# Designing a minibinder against a hemerythrin-like protein

The target is a hemerythrin-like domain-containing protein from Ahniella affigens.

Target sequence: MLRSACEVDAMSDLVWTQDLSVGIEAIDRQHRMLIDAINDLQASAGGTNRLLTSTVLKKLVAYVTLHFTFEEALMQCHSYDGLSEHRHDHGHFRNQIAGFQRRYEGGDSSVVNELAAFLKAWLRDHIMVEDKRYGIDLRAKGVC

The site is mostly helical. Target residues A62, Y63, L66, F70, A73 and L74 form a largely nonpolar strip, with K58 and K59 at one end, C77 at the other, and R29, Q30 and M33 alongside.

The 64-residue starting binder meets this surface with two helices and nearby loops.

Starting sequence: SNKIKLSKEVLEKIAETVKEILKEFREEDDGDEDEDFEMIKDFLKQFFDDDDFEKLMKLYKELT

Predicted starting complex, target first:
């Protein structure tokens, strides 16, 4: 029996499965790219190349920022009632990422594993609860 | 059936975000802006068709 995508521990890669789909193709594609970036960040923690880790972190931050912008714009264009709460949660997450970035820039390379674990848990929970919720609403309005 | 309608407003918000990200990367003094822009374009190409991506790039050019 195959494990569902929701059964990810902090030490293993997060793998895309259909359980993570929110039913909107553009969003599912972005989630897959975020998952790949998080796994790349975790893999970089095992290496000795700080430049590589910094590059992967930069990519992840850019992807997260663009993804949140797209989600929030989509929710706004389709009058999703939960937009304000969802946007607030995005902001809280960005603040936590910024905190990890400051620790990393300050020389704490051990933070990379901690950040990767945080990102995997947060992303999975965010998709399975909050993104699926807006997915249900938007699909009822014909968005797919 | 209705597909995702990517209004000019949505594309403009994305273009503005790209501009802000690249500005932040320049201020960190830790990269090649051409490589940074290509990385961002790679992400965007995964979920815009060619026509929408071209519209996005045109709007980005107009904002910069």
């Amino acid at each position: 029996m195959l494990r569902s995508a929701c059964e990810v521990d902090a030490m293993s890669d997060l793998v895309w499965t259909q359980d993570l789909s929110v039913g909107i193709e553009a969003i599912d594609r972005q989630h897959r790219m975020l998952i790949d970036a998080i796994n790349d960040l975790q893999a970089s923690a095992g290496g000795t190349n700080r430049l590589l880790t910094s590059t992967v972190l930069k990519k992840l931050v850019a992807y997260v920022t663009l993804h949140f912008t797209f989600e929030e714009a989509l929710m706004q264009c389709h009058s999703y009632d939960g937009l304000s709460e969802h946007r607030h949660d995005h902001g809280h997450f960005r603040n936590q990422i910024a905190g990890f970035q400051r620790r990393y820039e300050g020389g704490d390379s051990s933070v990379v594993n901690e950040l990767a674990a945080f990102l995997k848990a947060w992303l999975r929970d965010h998709i399975m609860v909050e993104d699926k919720r807006y997915g249900i609403d938007l699909r009822a309005k014909g968005v797919c | 059936s209705n597909k995702i309608k990517l209004s000019k407003e949505v594309l403009e918000k994305i273009a503005e975000t790209v501009k802000e990200i690249l500005k932040e990367f320049r201020e960190e003094d830790d990269g090649d802006e051409d490589e940074d822009f290509e990385m961002i374009k790679d992400f965007l190409k995964q979920f815009f068709d060619d026509d929408d991506f071209e519209k996005l790039m045109k709007l980005y050019k107009e904002l910069t």

All structures and binding effects here are computed, not measured. Each variant is compared with the parent sequence, the best design up to that point. Substitutions always refer to the binder.

## L6Y, V10W and T17Q

What do larger side chains do in the opening loop and first helix?

Prediction: The variant binds more weakly. Binder W10 extends beyond target A73 to F70, L74 and C77, while Y6 and Q17 keep their predecessors' contacts. The broader contact does not explain the loss, and no single substitution can be blamed.

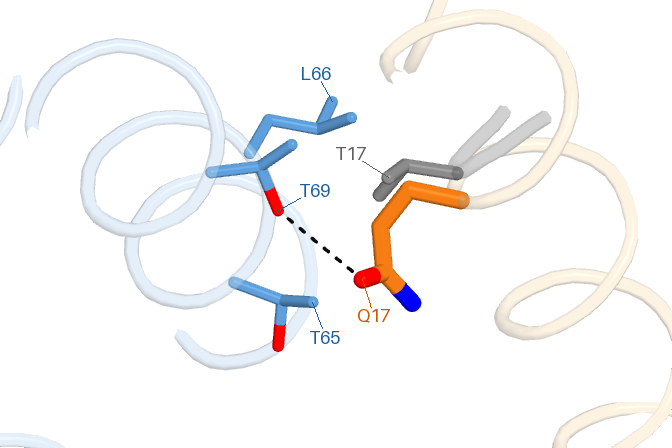
T17Q beside target T65, L66 and T69, with the old side chain gray, the new one orange and target residues blue. These views use one predicted model apiece and draw its polar contacts as dashes; the discussion ignores those that don't recur across predictions.

## I14L and F47I

How does the binder fare with leucine in the first helix and a ring removed from the second?

Prediction: Affinity rises, and both substitutions carry forward. Binder L14 still meets target T69 and F70. I47 touches only Q30, where phenylalanine also reached A26, R29 and F70, and binder F43 gains target H67. The helices may seat better, though neither substitution is tested alone.

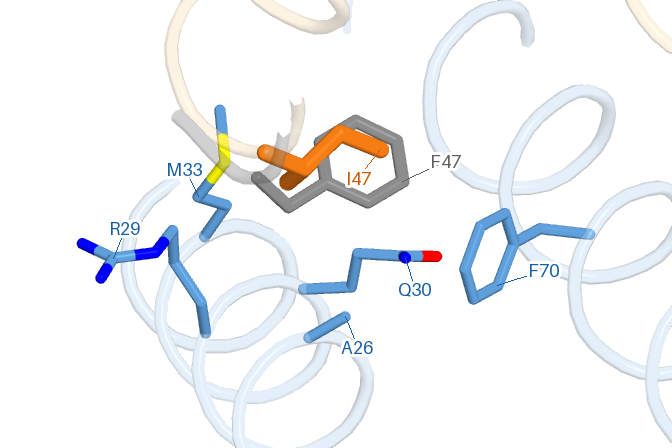
F47I with target A26, R29, Q30, M33 and F70.

## E28I and D42E

What follows from removing an acid in the first helix and lengthening one in the second?

Prediction: Binding is about the same, so the parent sequence stays. Binder I28 rests against target E105, ending a close approach of like charges, while position 42 remains marginal. The salt bridge to target K58 passes from binder D30 to D29.

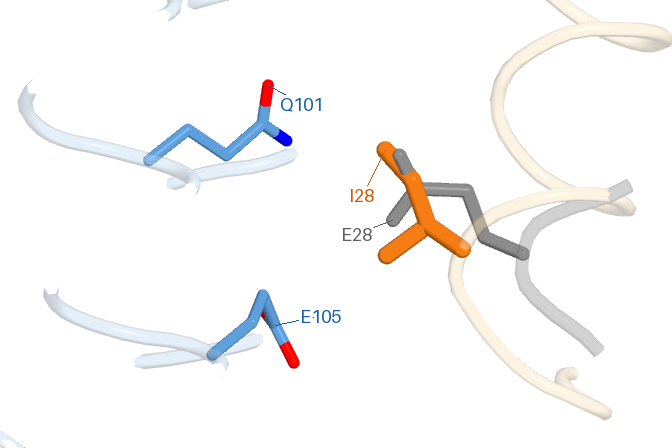
E28I with target Q101 and E105.

## S1K, T17R and D30S

Does a shift toward positive charge at the N-terminus, first helix and connecting loop matter?

Prediction: The set is harmless but brings no gain. Binder K1 makes no lasting contact, and R17 retains threonine's hydrogen bond to target T69. S30 replaces the salt bridge to target K58 with hydrogen bonds, suggesting that this charge pair is dispensable.

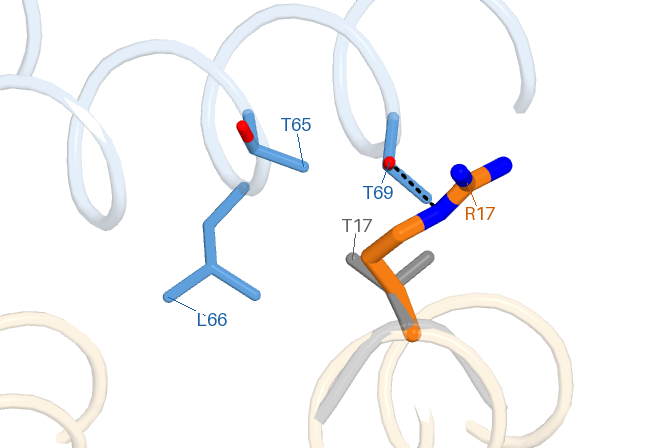
T17R with target T65, L66 and T69.

## K13A

What happens when a first-helix lysine shrinks to alanine?

Prediction: Affinity holds steady. The lysine lay against target A73, whereas alanine only grazes T69 and A73, so the long side chain probably contributes little.

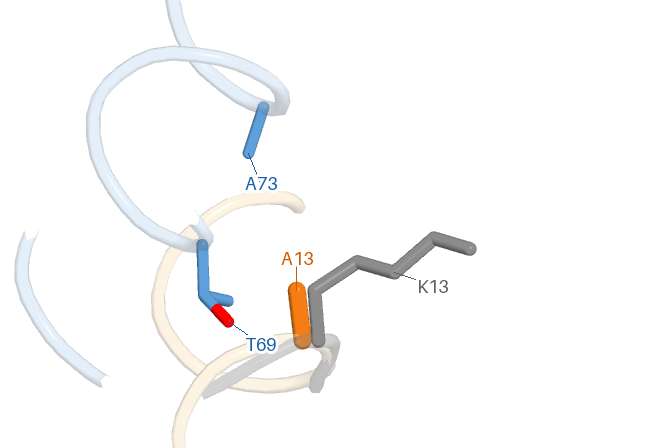
K13A with target T69 and A73.

## I21L

Does side-chain branching matter at this first-helix position?

Prediction: The swap is neutral. Both isomers cover target A62, T65 and L66, a patch that appears to accept either shape.

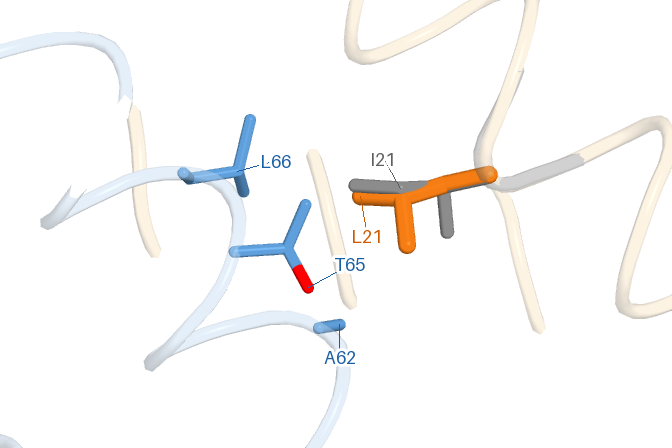
I21L with target A62, T65 and L66.

## L6Q, D29N and I40L

How do two loop amides and a leucine in the second helix affect the complex?

Prediction: Together they stabilize it and join the parent sequence. Binder L40 settles against target L66, which isoleucine only brushed. Q6 keeps the contact with target F70, and N29 has no steady partner. A closer nonpolar fit at L66 is a plausible cause, but the credit belongs to the group.

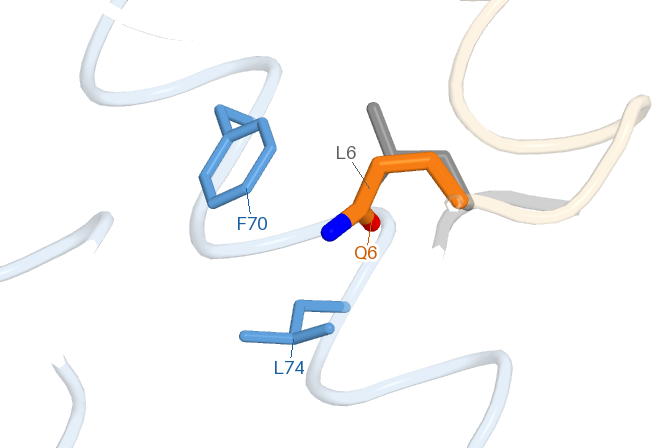
L6Q with target F70 and L74.

## E9R and M39I

What comes of reversing a charge in the first helix and adding a branched side chain to the second?

Prediction: Binding changes little. Binder R9 leans on target C77, which glutamate hardly reached, while I39 keeps target K59 but loses Y63. Binder Q46 also loses its backbone hydrogen bond to target R29.

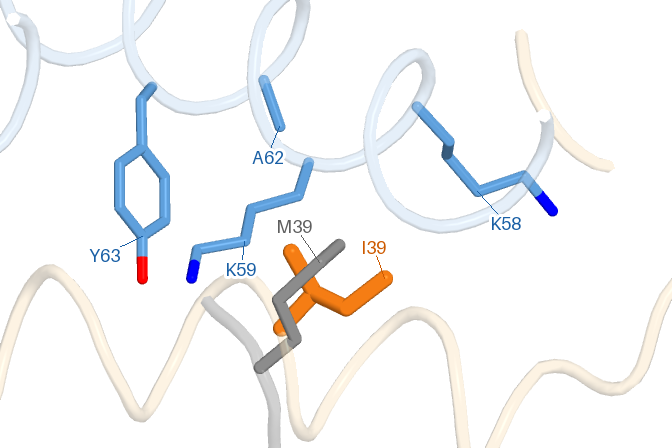
M39I with target K58, K59, A62 and Y63.

## E9K

What does a charge reversal at position 9 do alone?

Prediction: Affinity neither rises nor falls appreciably. Lysine makes fuller contact with target C77 than glutamate did, but cysteine offers it no likely charge partner, which may limit the benefit.

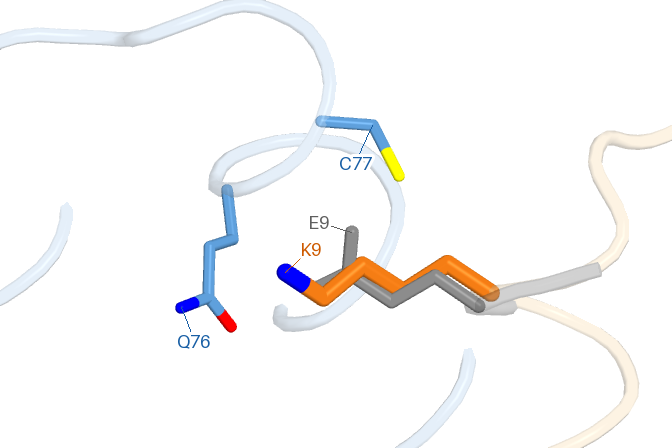
E9K with target Q76 and C77.

## L14E, D30I and F43R

What if each helix gains a charge and the connecting loop loses one?

Prediction: The variant binds far more weakly. The binder shifts, and all three positions lose steady contact. L14 had covered target L66, T69 and F70, F43 had spanned Q30, M33, Y63, L66 and H67, and D30 had held K58. Burying charges against a largely nonpolar surface is costly and probably explains the loss, although the substitutions are not separated.

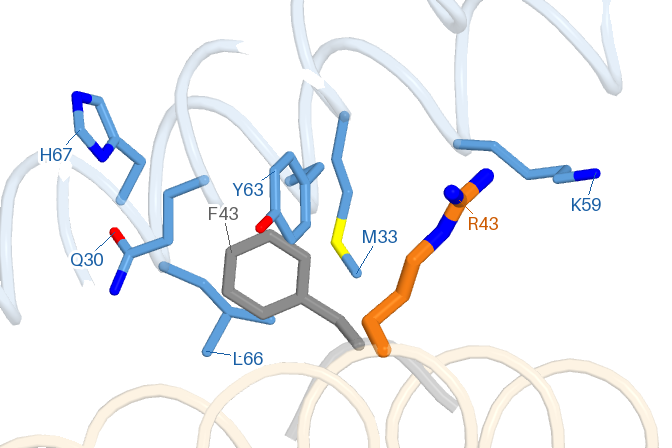
F43R with target Q30, M33, K59, Y63, L66 and H67.

## I21L, F25H and I47S

How does the leucine swap fare alongside a more polar residue in each helix?

Prediction: Binding is comparable to that of the parent sequence. Binder L21 and H25 preserve the earlier contacts. S47 gives up target F70, which I47 reaches in the current parent sequence, but hydrogen-bonds to Q30. This edge of the site seems to accept polar groups.

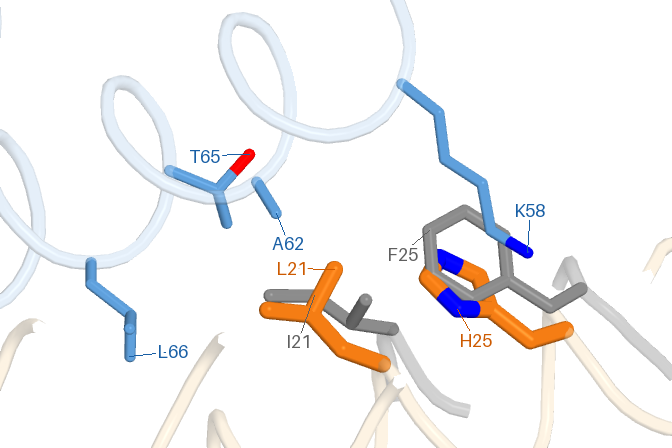
I21L and F25H with target K58, A62, T65 and L66.

## Q6V, D36Q and M39I

What do valine in the opening loop and two second-helix substitutions bring?

Prediction: They are harmless, with no advantage. Binder V6 still touches target F70, and I39 keeps K59 and Y63. Q36 forfeits a salt bridge to target K58, again suggesting that an individual charge pair there matters little.

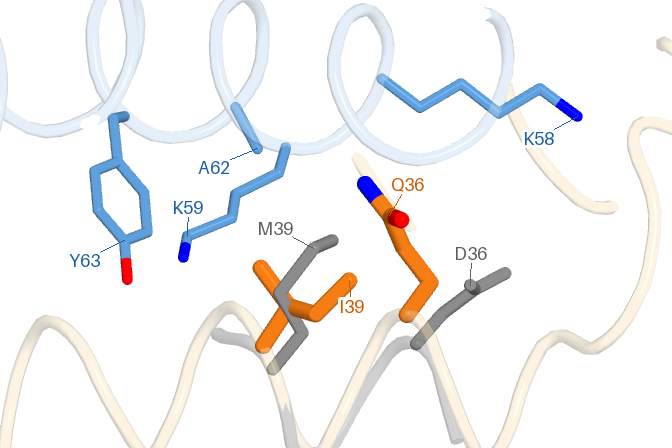
M39I and D36Q with target K58, K59, A62 and Y63.

## D36Y, I47F and F48M

What happens when the second helix gains aromatic rings and the following loop loses one?

Prediction: Affinity stays level. Binder Y36 trades the salt bridge for side-chain contact and a hydrogen bond to the backbone of target K58. F47 regains target A26 and R29, while M48 loses F70. Gains and losses may cancel.

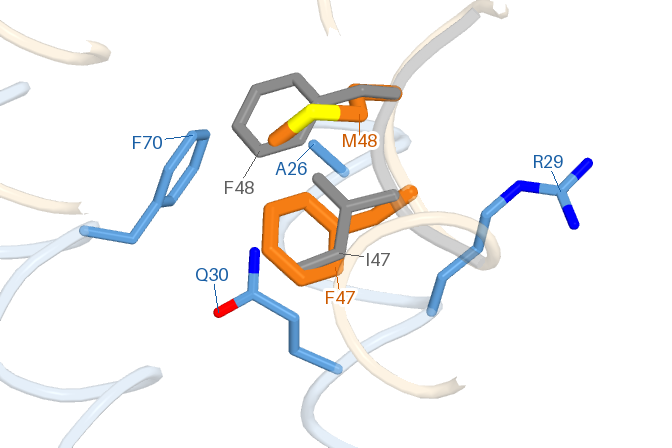
I47F and F48M with target A26, R29, Q30 and F70.

## E9K and D30G

How does lysine at position 9 combine with glycine in the connecting loop?

Prediction: The complex is about as stable as before. Binder K9 again reaches target C77. G30 loses both the salt bridge and the backbone hydrogen bond to target K58, so aspartate appears optional here.

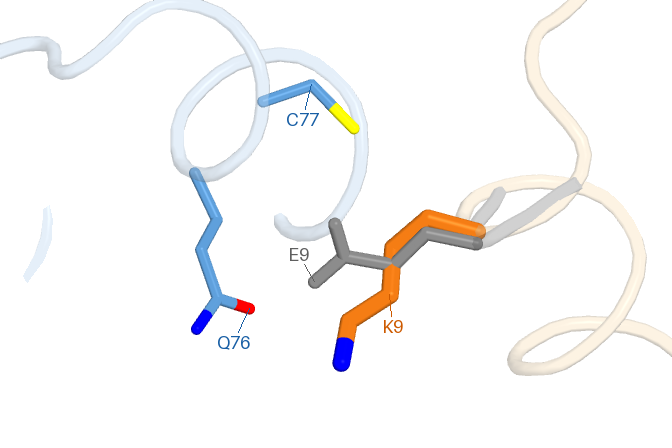
E9K with target Q76 and C77.

## Q6E and L40S

What is the effect of an acid in the opening loop and serine in the second helix?

Prediction: Binding is much weaker. Binder E6 leaves target F70 and only skims L74, while S40 scarcely reaches A62 and L66. The charge may be unwelcome beside F70, and serine may leave a gap over L66. Either or both could be responsible.

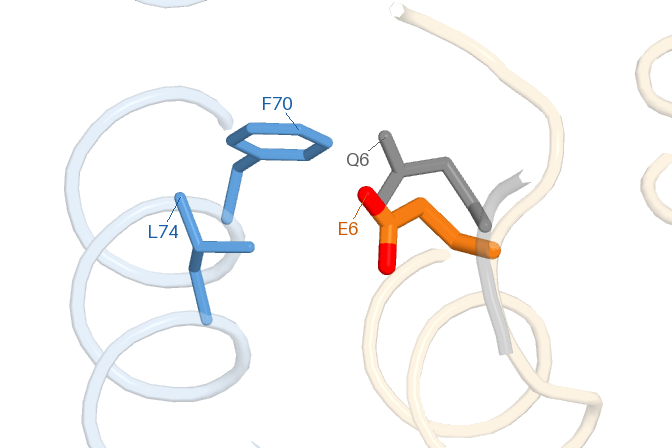
Q6E with target F70 and L74.

## S7P

What does proline do just ahead of the first helix?

Prediction: The variant binds more tightly, and the substitution is kept. Proline sits against target C77, which serine only brushed. Binder K3, V10 and M39 also gain target R29, L74 and A62, respectively. Since other residues reach C77 without benefit, proline may help by stiffening the loop and positioning the helix.

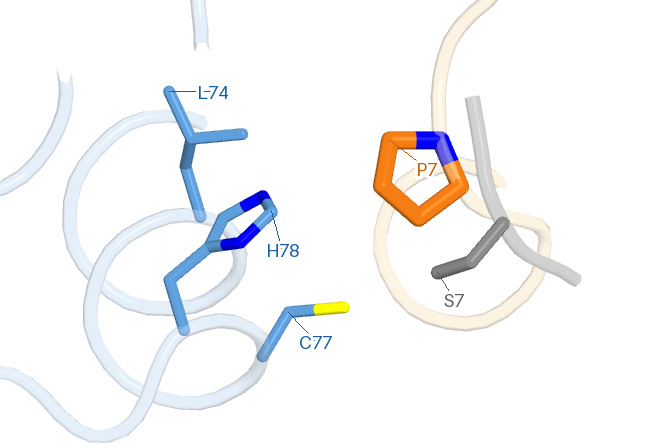
S7P with target L74, C77 and H78.

## The resulting design

The best design carries L6Q, S7P, I14L, D29N, I40L and F47I. It is predicted to bind far more tightly than the starting binder, with a confidently modelled interface.

Final sequence: SNKIKQPKEVLEKLAETVKEILKEFREENDGDEDEDFEMLKDFLKQIFDDDDFEKLMKLYKELT

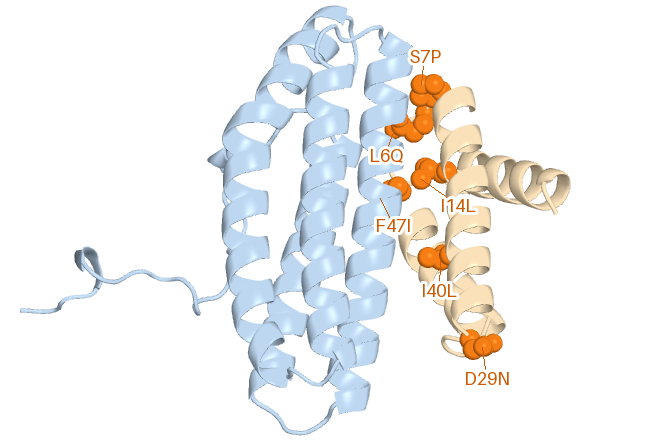
The final complex, with the target pale blue, the binder pale orange and side chains that differ from the start as orange spheres.

## What this target wants

The predictions favor nonpolar coverage of the strip around target L66 and F70: leucine at binder positions 14 and 40, phenylalanine at 43, and leucine or isoleucine at 21. Nearby, they favor keeping a hydrogen-bonding side chain at 17, facing target T69, and an uncharged residue at 6. Proline at 7 is the only predicted gain traced to a single substitution.

The edges are more forgiving. Binder positions 9, 13, 25, 39 and 47 accept alternatives, and either salt bridge to target K58 can go with little predicted cost.

The predictions argue against charges at binder positions 6, 14 and 43, serine at 40, and enlarging 6, 10 and 17 together. Each warning comes from a combined variant, so the share of any one substitution remains uncertain.